Side-chain chemistry of a minibinder against TsaE

A binder for this site on TsaE, a tRNA threonylcarbamoyladenosine biosynthesis protein, faces a mixed surface. Leucine, phenylalanine and proline side chains lie among acidic residues, arginines and exposed loop backbone. The problem is to cover the nonpolar patches without stripping water from polar groups that find no new partner.

Target sequence: MHLLDESATLSIGERLAKALPDRLTIHLIGDLGAGKTTLCRGLLRGLGYLGKVKSPTYTLVEPYKDSRIVVYHFDFYRFTDANEFLEAGLDEYFEGSGIRLVEWPERAQPFLPEADLEIRLQIDSGGGRTLTLLPLSPEGRKCLQNLDSS

Starting binder: SKAEIFAEIERNREKIERIQKVDRKIVKKLLKAHREAGEGEKARVQAQIDAAVQSYRRKVGPIMARIRALMVRLAQ

This is the structural model for those sequences.
Amino acid sequence: MHLLDESATLSIGERLAKALPDRLTIHLIGDLGAGKTTLCRGLLRGLGYLGKVKSPTYTLVEPYKDSRIVVYHFDFYRFTDANEFLEAGLDEYFEGSGIRLVEWPERAQPFLPEADLEIRLQIDSGGGRTLTLLPLSPEGRKCLQNLDSS
Amino acid sequence: SKAEIFAEIERNREKIERIQKVDRKIVKKLLKAHREAGEGEKARVQAQIDAAVQSYRRKVGPIMARIRALMVRLAQ
């Protein structure tokens, strides 16, 4: 789907929040400035979180417990070795309920848990974005169906 | 059918999860051993880590590729 501007990216994030089950892993793929963190902000806003949202590039993970569903926001941009994922014990954050939003998931492969839903953001030549959603599990498929019917 | 494709995807995801459960424990133990190793042992332990990671990649790589190919078919 085509996203005209940043407001459209926020709005899709808010719609996605309404489609979420109590547990889902989302991989966010796109270049710097493609809108991954903006999408995360929209999603967290849709779950009732009203504070600031920044990508946790240095801290690796930021938990949000003040939202309707607990969200863990990851950013692996700075990884040079995927073993860092295991060394920091980050695999433990993928146990139990809650939503995992993972920026730069390729930097943590092969140890990163599989996504239920993969979201790609591509910068268009005209200044907008192309968003592509790929379900990778039955839960991701159901989430996408709920999003499409809303 | 689309239902059969999703069932195959789920079976392949289960294979990956089983491999991940075992192999992550192996790599975690080796990473601990590397932290605790004296300087003369670190290179040998690092070689064990690299071998374990590469063995893991060889096991899951084809399965991940199959899942993605199946998802491409669903989009067509």

All structures here are computed, and each outcome comes from comparing predicted interfaces, not from measurement. The 76-residue binder meets the target with two helices. Every residue cited with a number above 76 is the target's, and the rest are the binder's. Each variant is made from and compared with the template, the best design so far.

1. I49N with I67V, both in helix 2, is expected to reduce affinity. In the template, Ile49 only grazes target Asn83, as Ile67 does Leu136. The variant cannot be placed reliably on the target, and such light contacts do not explain the loss.

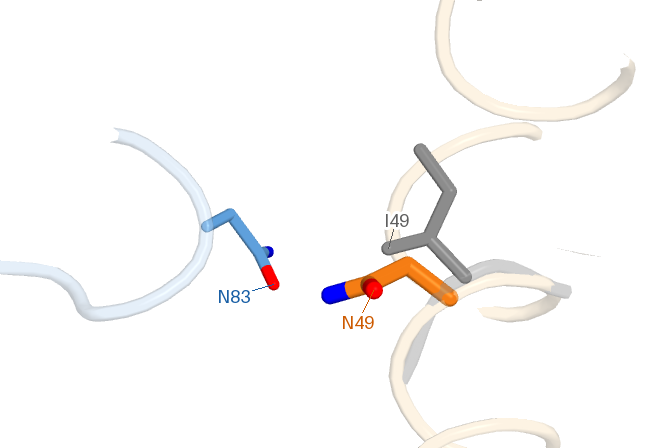
I49N overlaid on the template's pose near target Asn83, with the old side chain gray, the new one orange and the target blue. These views use one predicted model apiece and draw its polar contacts as dashes; the description keeps to bonds found in a majority of the models.

2. With R13K in helix 1 and V72R in helix 2, predicted affinity falls. Arg13 forms a salt bridge with target Asp116, hydrogen-bonds to the backbone of Ala115 and Leu136, and lies against Ser137. Val72 has no lasting partner. This points toward position 13, but the new geometry is uncertain and the pair cannot separate the effects.

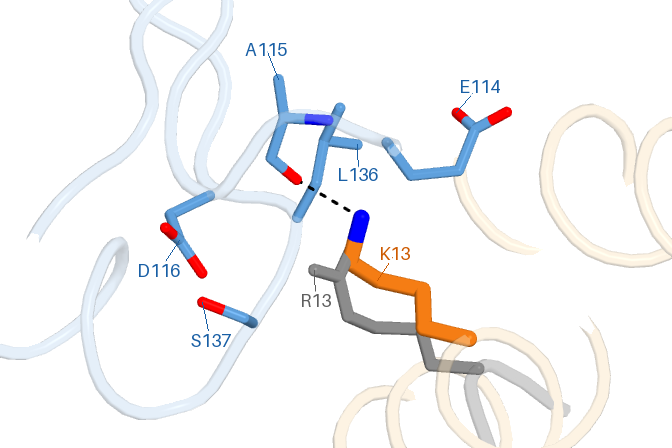
R13K with target Glu114, Ala115, Asp116, Leu136 and Ser137.

3. R13K alone is predicted to be damaging, so a loss does not require V72R. Lysine keeps the charge but lacks arginine's flat guanidinium group, and may fit this stretch of backbone poorly. Without a dependable model of the complex, that remains an inference.

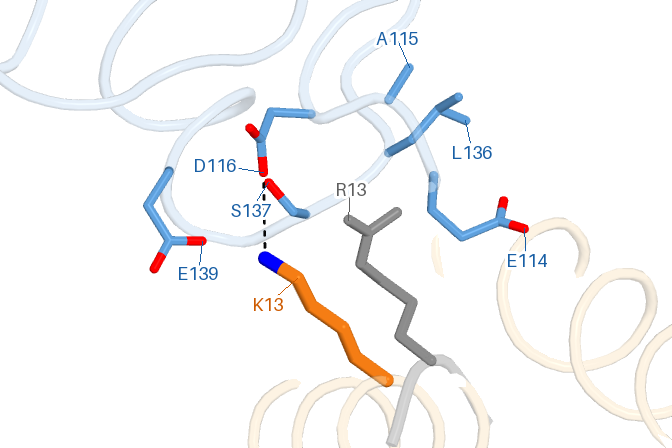
R13K among target residues including Asp116, Leu136 and Glu139.

4. I16V, in helix 1, is expected to enhance affinity. Ile16 rests against target Glu114, which the shorter valine hardly reaches. Elsewhere, Phe6 gains contact with Pro138 and Arg68 with Leu136, while Arg57 loses its hydrogen bond to the Gln109 backbone. Less bulk may let the helices settle differently. This variant becomes the template.

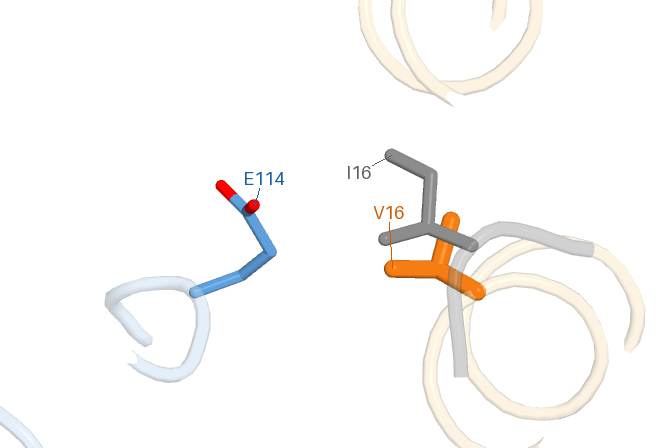
I16V beside target Glu114.

5. V27A with R68L gives a large predicted loss. Val27, in helix 1, covers target Leu86 and Phe111, while Arg68, in helix 2, pairs with Glu118 and touches Leu136. Alanine offers less nonpolar surface and leucine cannot form a salt bridge. Either could matter, and the variant's placement is unresolved.

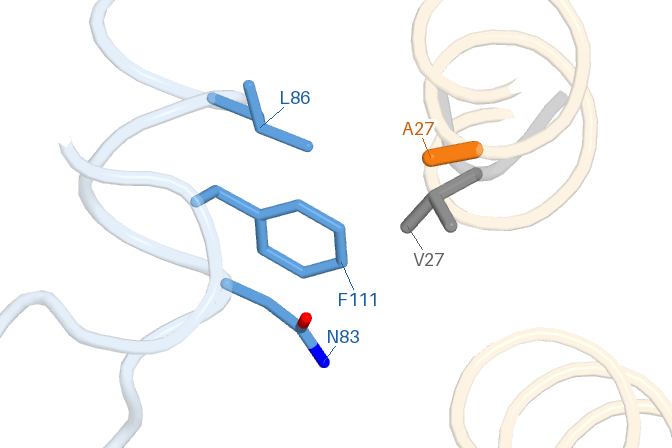
V27A overlaid on the template's pose, with target Asn83, Leu86 and Phe111.

6. For L31H with L74D, predicted affinity is lower. Leu31, in helix 1, lies against target Asn83. Leu74, in helix 2, touches Arg141 and makes a backbone hydrogen bond with it. Aspartate might seem a natural partner for arginine, but burying polar groups carries a desolvation cost. No trustworthy structure emerges to show whether either position pays it.

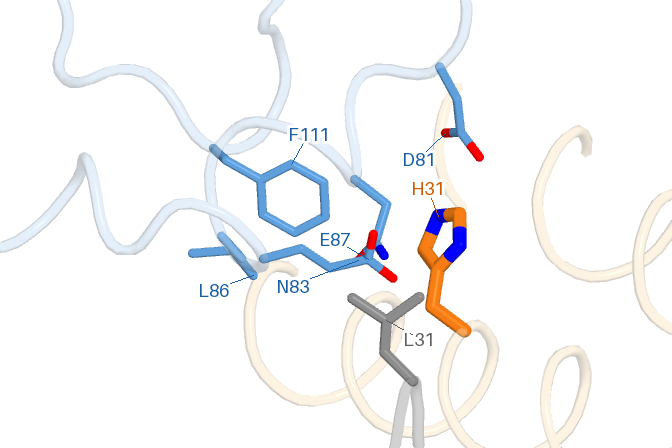
L31H with target Asp81, Asn83, Leu86, Glu87 and Phe111.

7. L31N with R68K is expected to reduce affinity sharply. The substitutions replace the leucine beside target Asn83 and the arginine that bridges to Glu118. Lysine is still positive, but has a shorter reach and different hydrogen-bond geometry. The new contacts cannot be assigned.

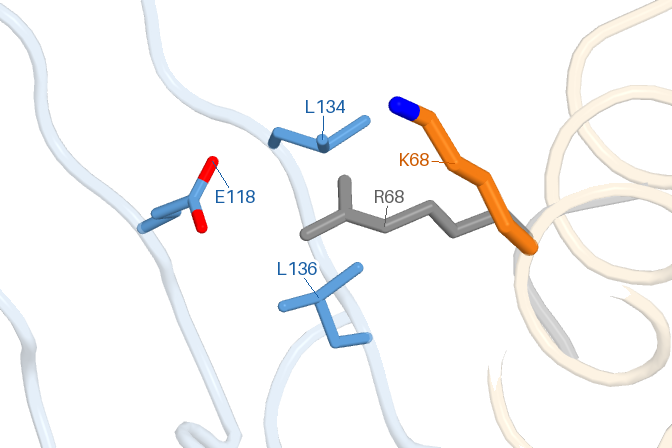
R68K overlaid on the template's pose, with target Glu118, Leu134 and Leu136.

8. I9Y, in helix 1, is a predicted loss. Ile9 sits against target Pro138. Aromatic rings often stack well on proline, but tyrosine may be too long for this space. The modelled complex is too uncertain to confirm that.

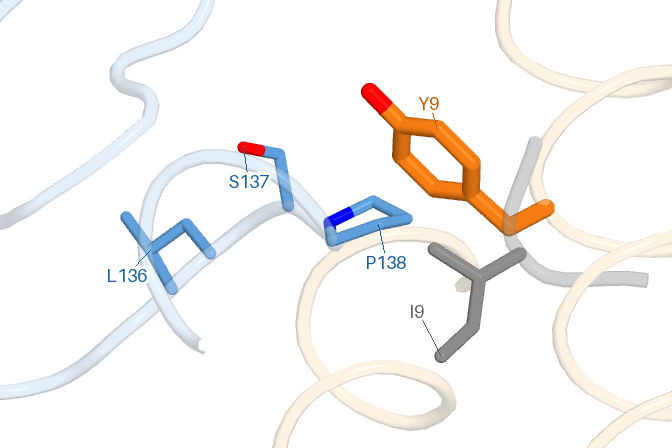
I9Y with target Leu136, Ser137 and Pro138.

9. With L31N alone, predicted affinity falls. The variant's position is uncertain, but a short amide probably replaces leucine's packing near target Asn83 poorly. The loss is smaller than in variant 7, built on the same template, which suggests that R68K does harm of its own there.

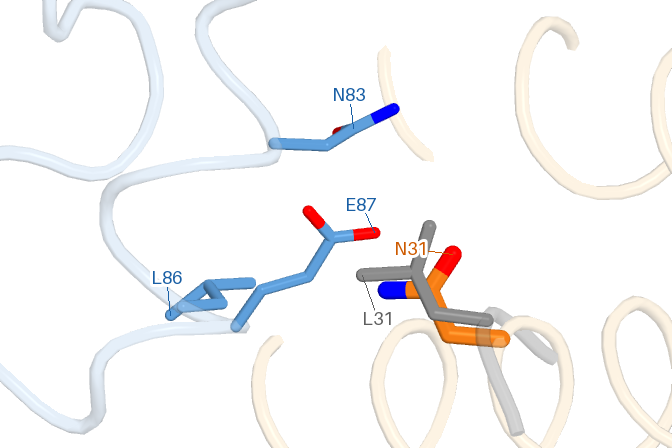
L31N overlaid on the template's pose, with target Asn83, Leu86 and Glu87.

10. E10V, in helix 1, gives a large predicted gain. Glu10 has no stable partner, whereas valine settles against target Pro138. One turn away, Phe6 adds contacts with Pro135, Leu136 and Ser137, although Arg13 loses its hydrogen bond to Leu136. Removing a strongly hydrated carboxylate plausibly lets this end of the helix lie closer to the loop. E10V joins I16V in the template.

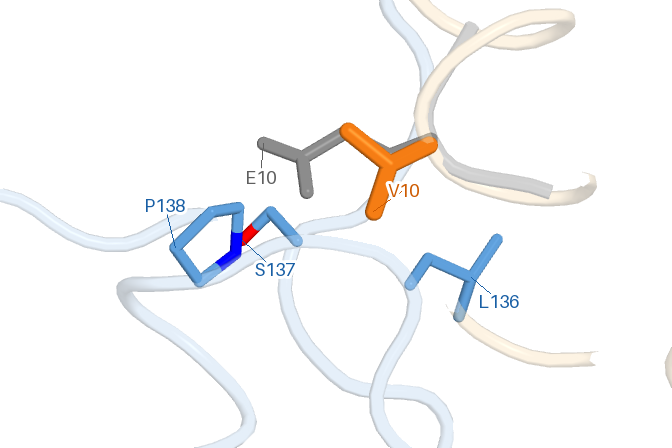
E10V with target Leu136, Ser137 and Pro138, the previous binder overlaid on the new pose.

11. V53E, in helix 2, is predicted to be severely damaging. Val53 meets the ring of target Phe111, which Val27 and Tyr56 also help cover. No reliable arrangement is found for the variant, and the likely cause is a charge forced into this hydrophobic cluster.

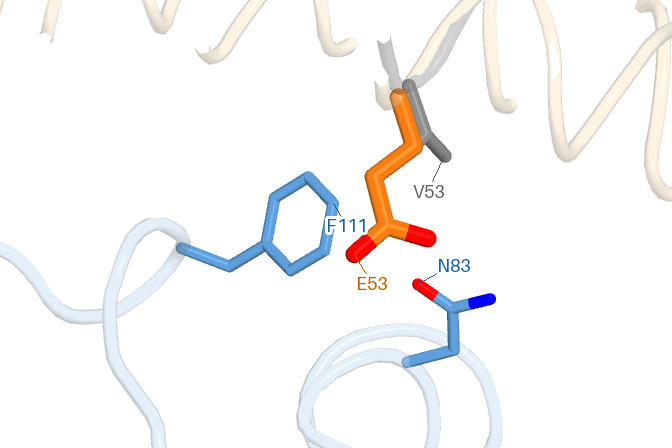
V53E overlaid on the template's pose, with target Asn83 and Phe111.

12. With R24E and R57K, predicted affinity falls steeply. Arg24, in helix 1, lies along target Leu86 and Pro113 and hydrogen-bonds to the Phe111 backbone. Arg57, in helix 2, touches Pro110. Glutamate cannot donate that hydrogen bond and brings negative charge toward an acidic region. R24E is thus the likelier cause, though it is not isolated and the new contacts are unknown.

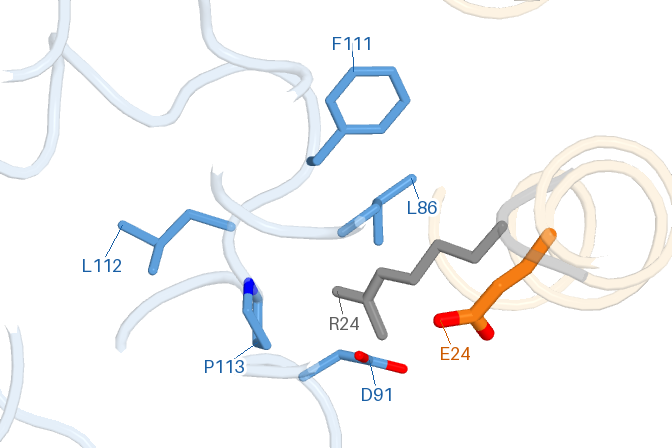
R24E overlaid on the template's pose, with target Leu86, Asp91, Phe111, Leu112 and Pro113.

13. F6R is expected to reduce affinity greatly. Phe6 spreads across target Pro135, Leu136, Ser137 and Arg141. Arginine gives up this packing and puts its positive charge near Arg141, so lost surface and repulsion probably act together.

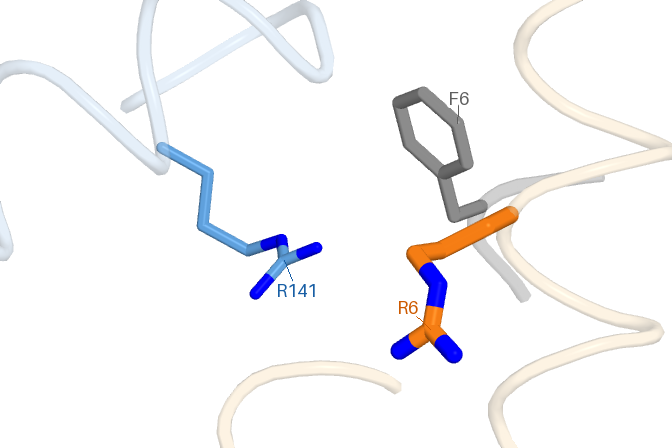
F6R with target Arg141, the previous binder overlaid on the new pose.

14. Y56L with M71K, both in helix 2, is predicted to be advantageous. Leu56 still covers target Pro110 and Phe111, without tyrosine's hydrogen bond to the Pro110 backbone. Lys71 keeps methionine's contacts with Glu118, Leu134 and Leu136 and adds a salt bridge to Glu118. A hydrocarbon stem with a charged tip seems suited to this mixed patch, but neither substitution can be credited alone. Both enter the template.

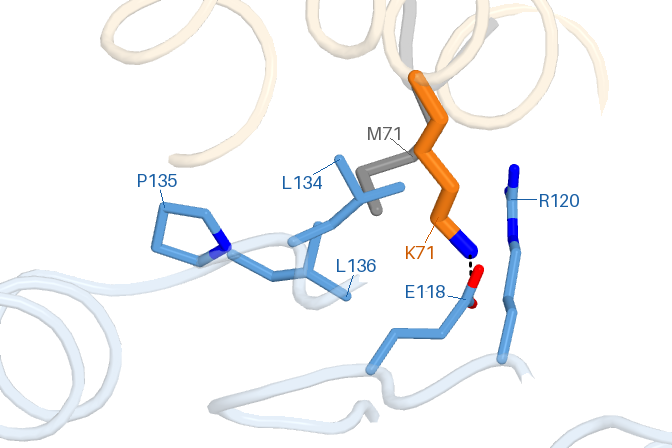
M71K with target Glu118, Arg120, Leu134, Pro135 and Leu136.

15. R13G is predicted to be tolerated, with little change. The salt bridge to target Asp116 and the hydrogen bonds to the Glu114 and Ala115 backbone disappear, leaving glycine just brushing Glu114. The contacts do not explain this result. Arginine's bonds may only repay its desolvation, while lysine in variant 3 may recover less of that cost, though the templates also differ. Arg13 stays.

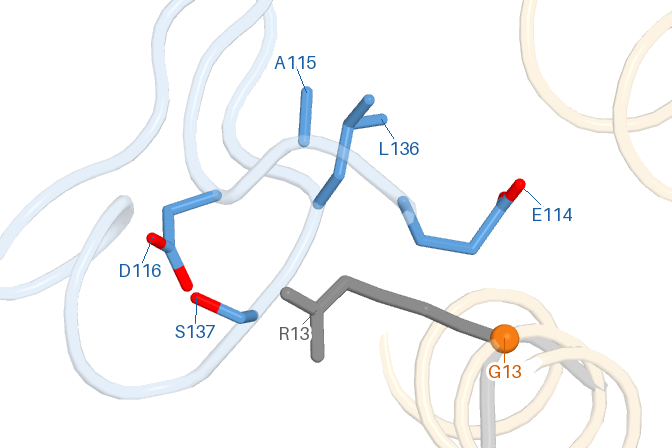
R13G with target Glu114, Ala115, Asp116, Leu136 and Ser137.

16. V10A leaves predicted affinity about the same. Valine contacts target Ser137 and Pro138, whereas alanine only skims Leu136. The gain in variant 10 may therefore owe more to removing glutamate than to valine's packing. The template keeps Val10.

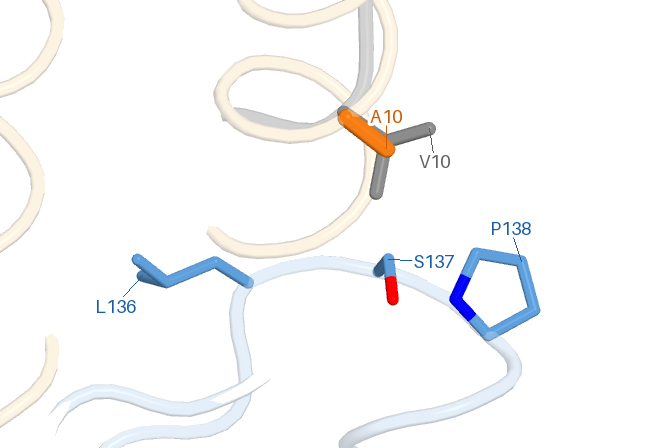
V10A with target Leu136, Ser137 and Pro138.

17. F6R with Q20R, both in helix 1, is a predicted loss. Arg6 again gives up target Pro135, Leu136 and Ser137 and sits against Arg141. Arg20 retains glutamine's hydrogen bonds to the Pro110 and Leu112 backbone, adding a hydrogen bond to Gln109 and a salt bridge to Glu114. The loss is milder than in variant 13, so Q20R may compensate in part, but the templates differ. Neither substitution is kept.

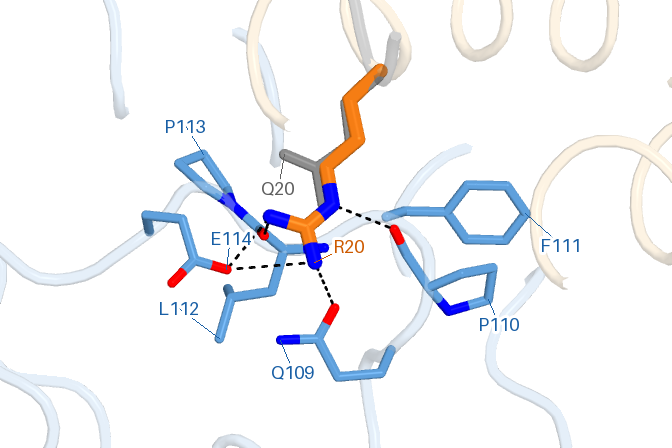
Q20R with the target loop from Gln109 to Glu114.

The best design overall is variant 14, which carries E10V, I16V, Y56L and M71K. Its predicted affinity is far higher than the starting binder's, and its interface is modelled with confidence.

Final binder: SKAEIFAEIVRNREKVERIQKVDRKIVKKLLKAHREAGEGEKARVQAQIDAAVQSLRRKVGPIMARIRALKVRLAQ

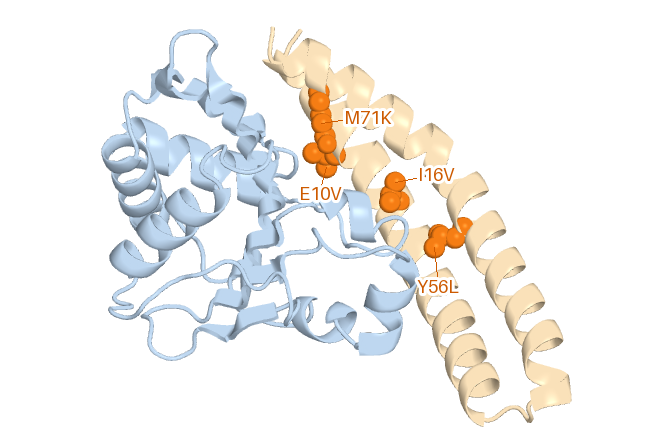
The final complex, with the target pale blue, the binder pale orange and side chains that differ from the start as orange spheres.

The predictions favor nonpolar cover at both ends of this site. At one end, binder Phe6 lies across target Pro135 to Ser137, supported by Ile9 and a small uncharged residue at position 10. At the other, Val27, Leu31, Val53 and Leu56 gather around target Leu86 and Phe111, with the most direct evidence for positions 31 and 53. Between them, valine is preferred to isoleucine at 16, and Gln20 and Arg24 hydrogen-bond to loop backbone. Position 13 accepts arginine or glycine, while lysine fares worse than arginine. Arg68 and Lys71 appear to suit the region around target Glu118, although they, like Arg24 and Leu56, are tested only in pairs.

The predictions disfavor arginine at binder position 6, tyrosine at 9, glutamate at 10 or 53, and asparagine at 31. They also caution against treating lysine as interchangeable with arginine, or judging a residue's worth by how many contacts it makes.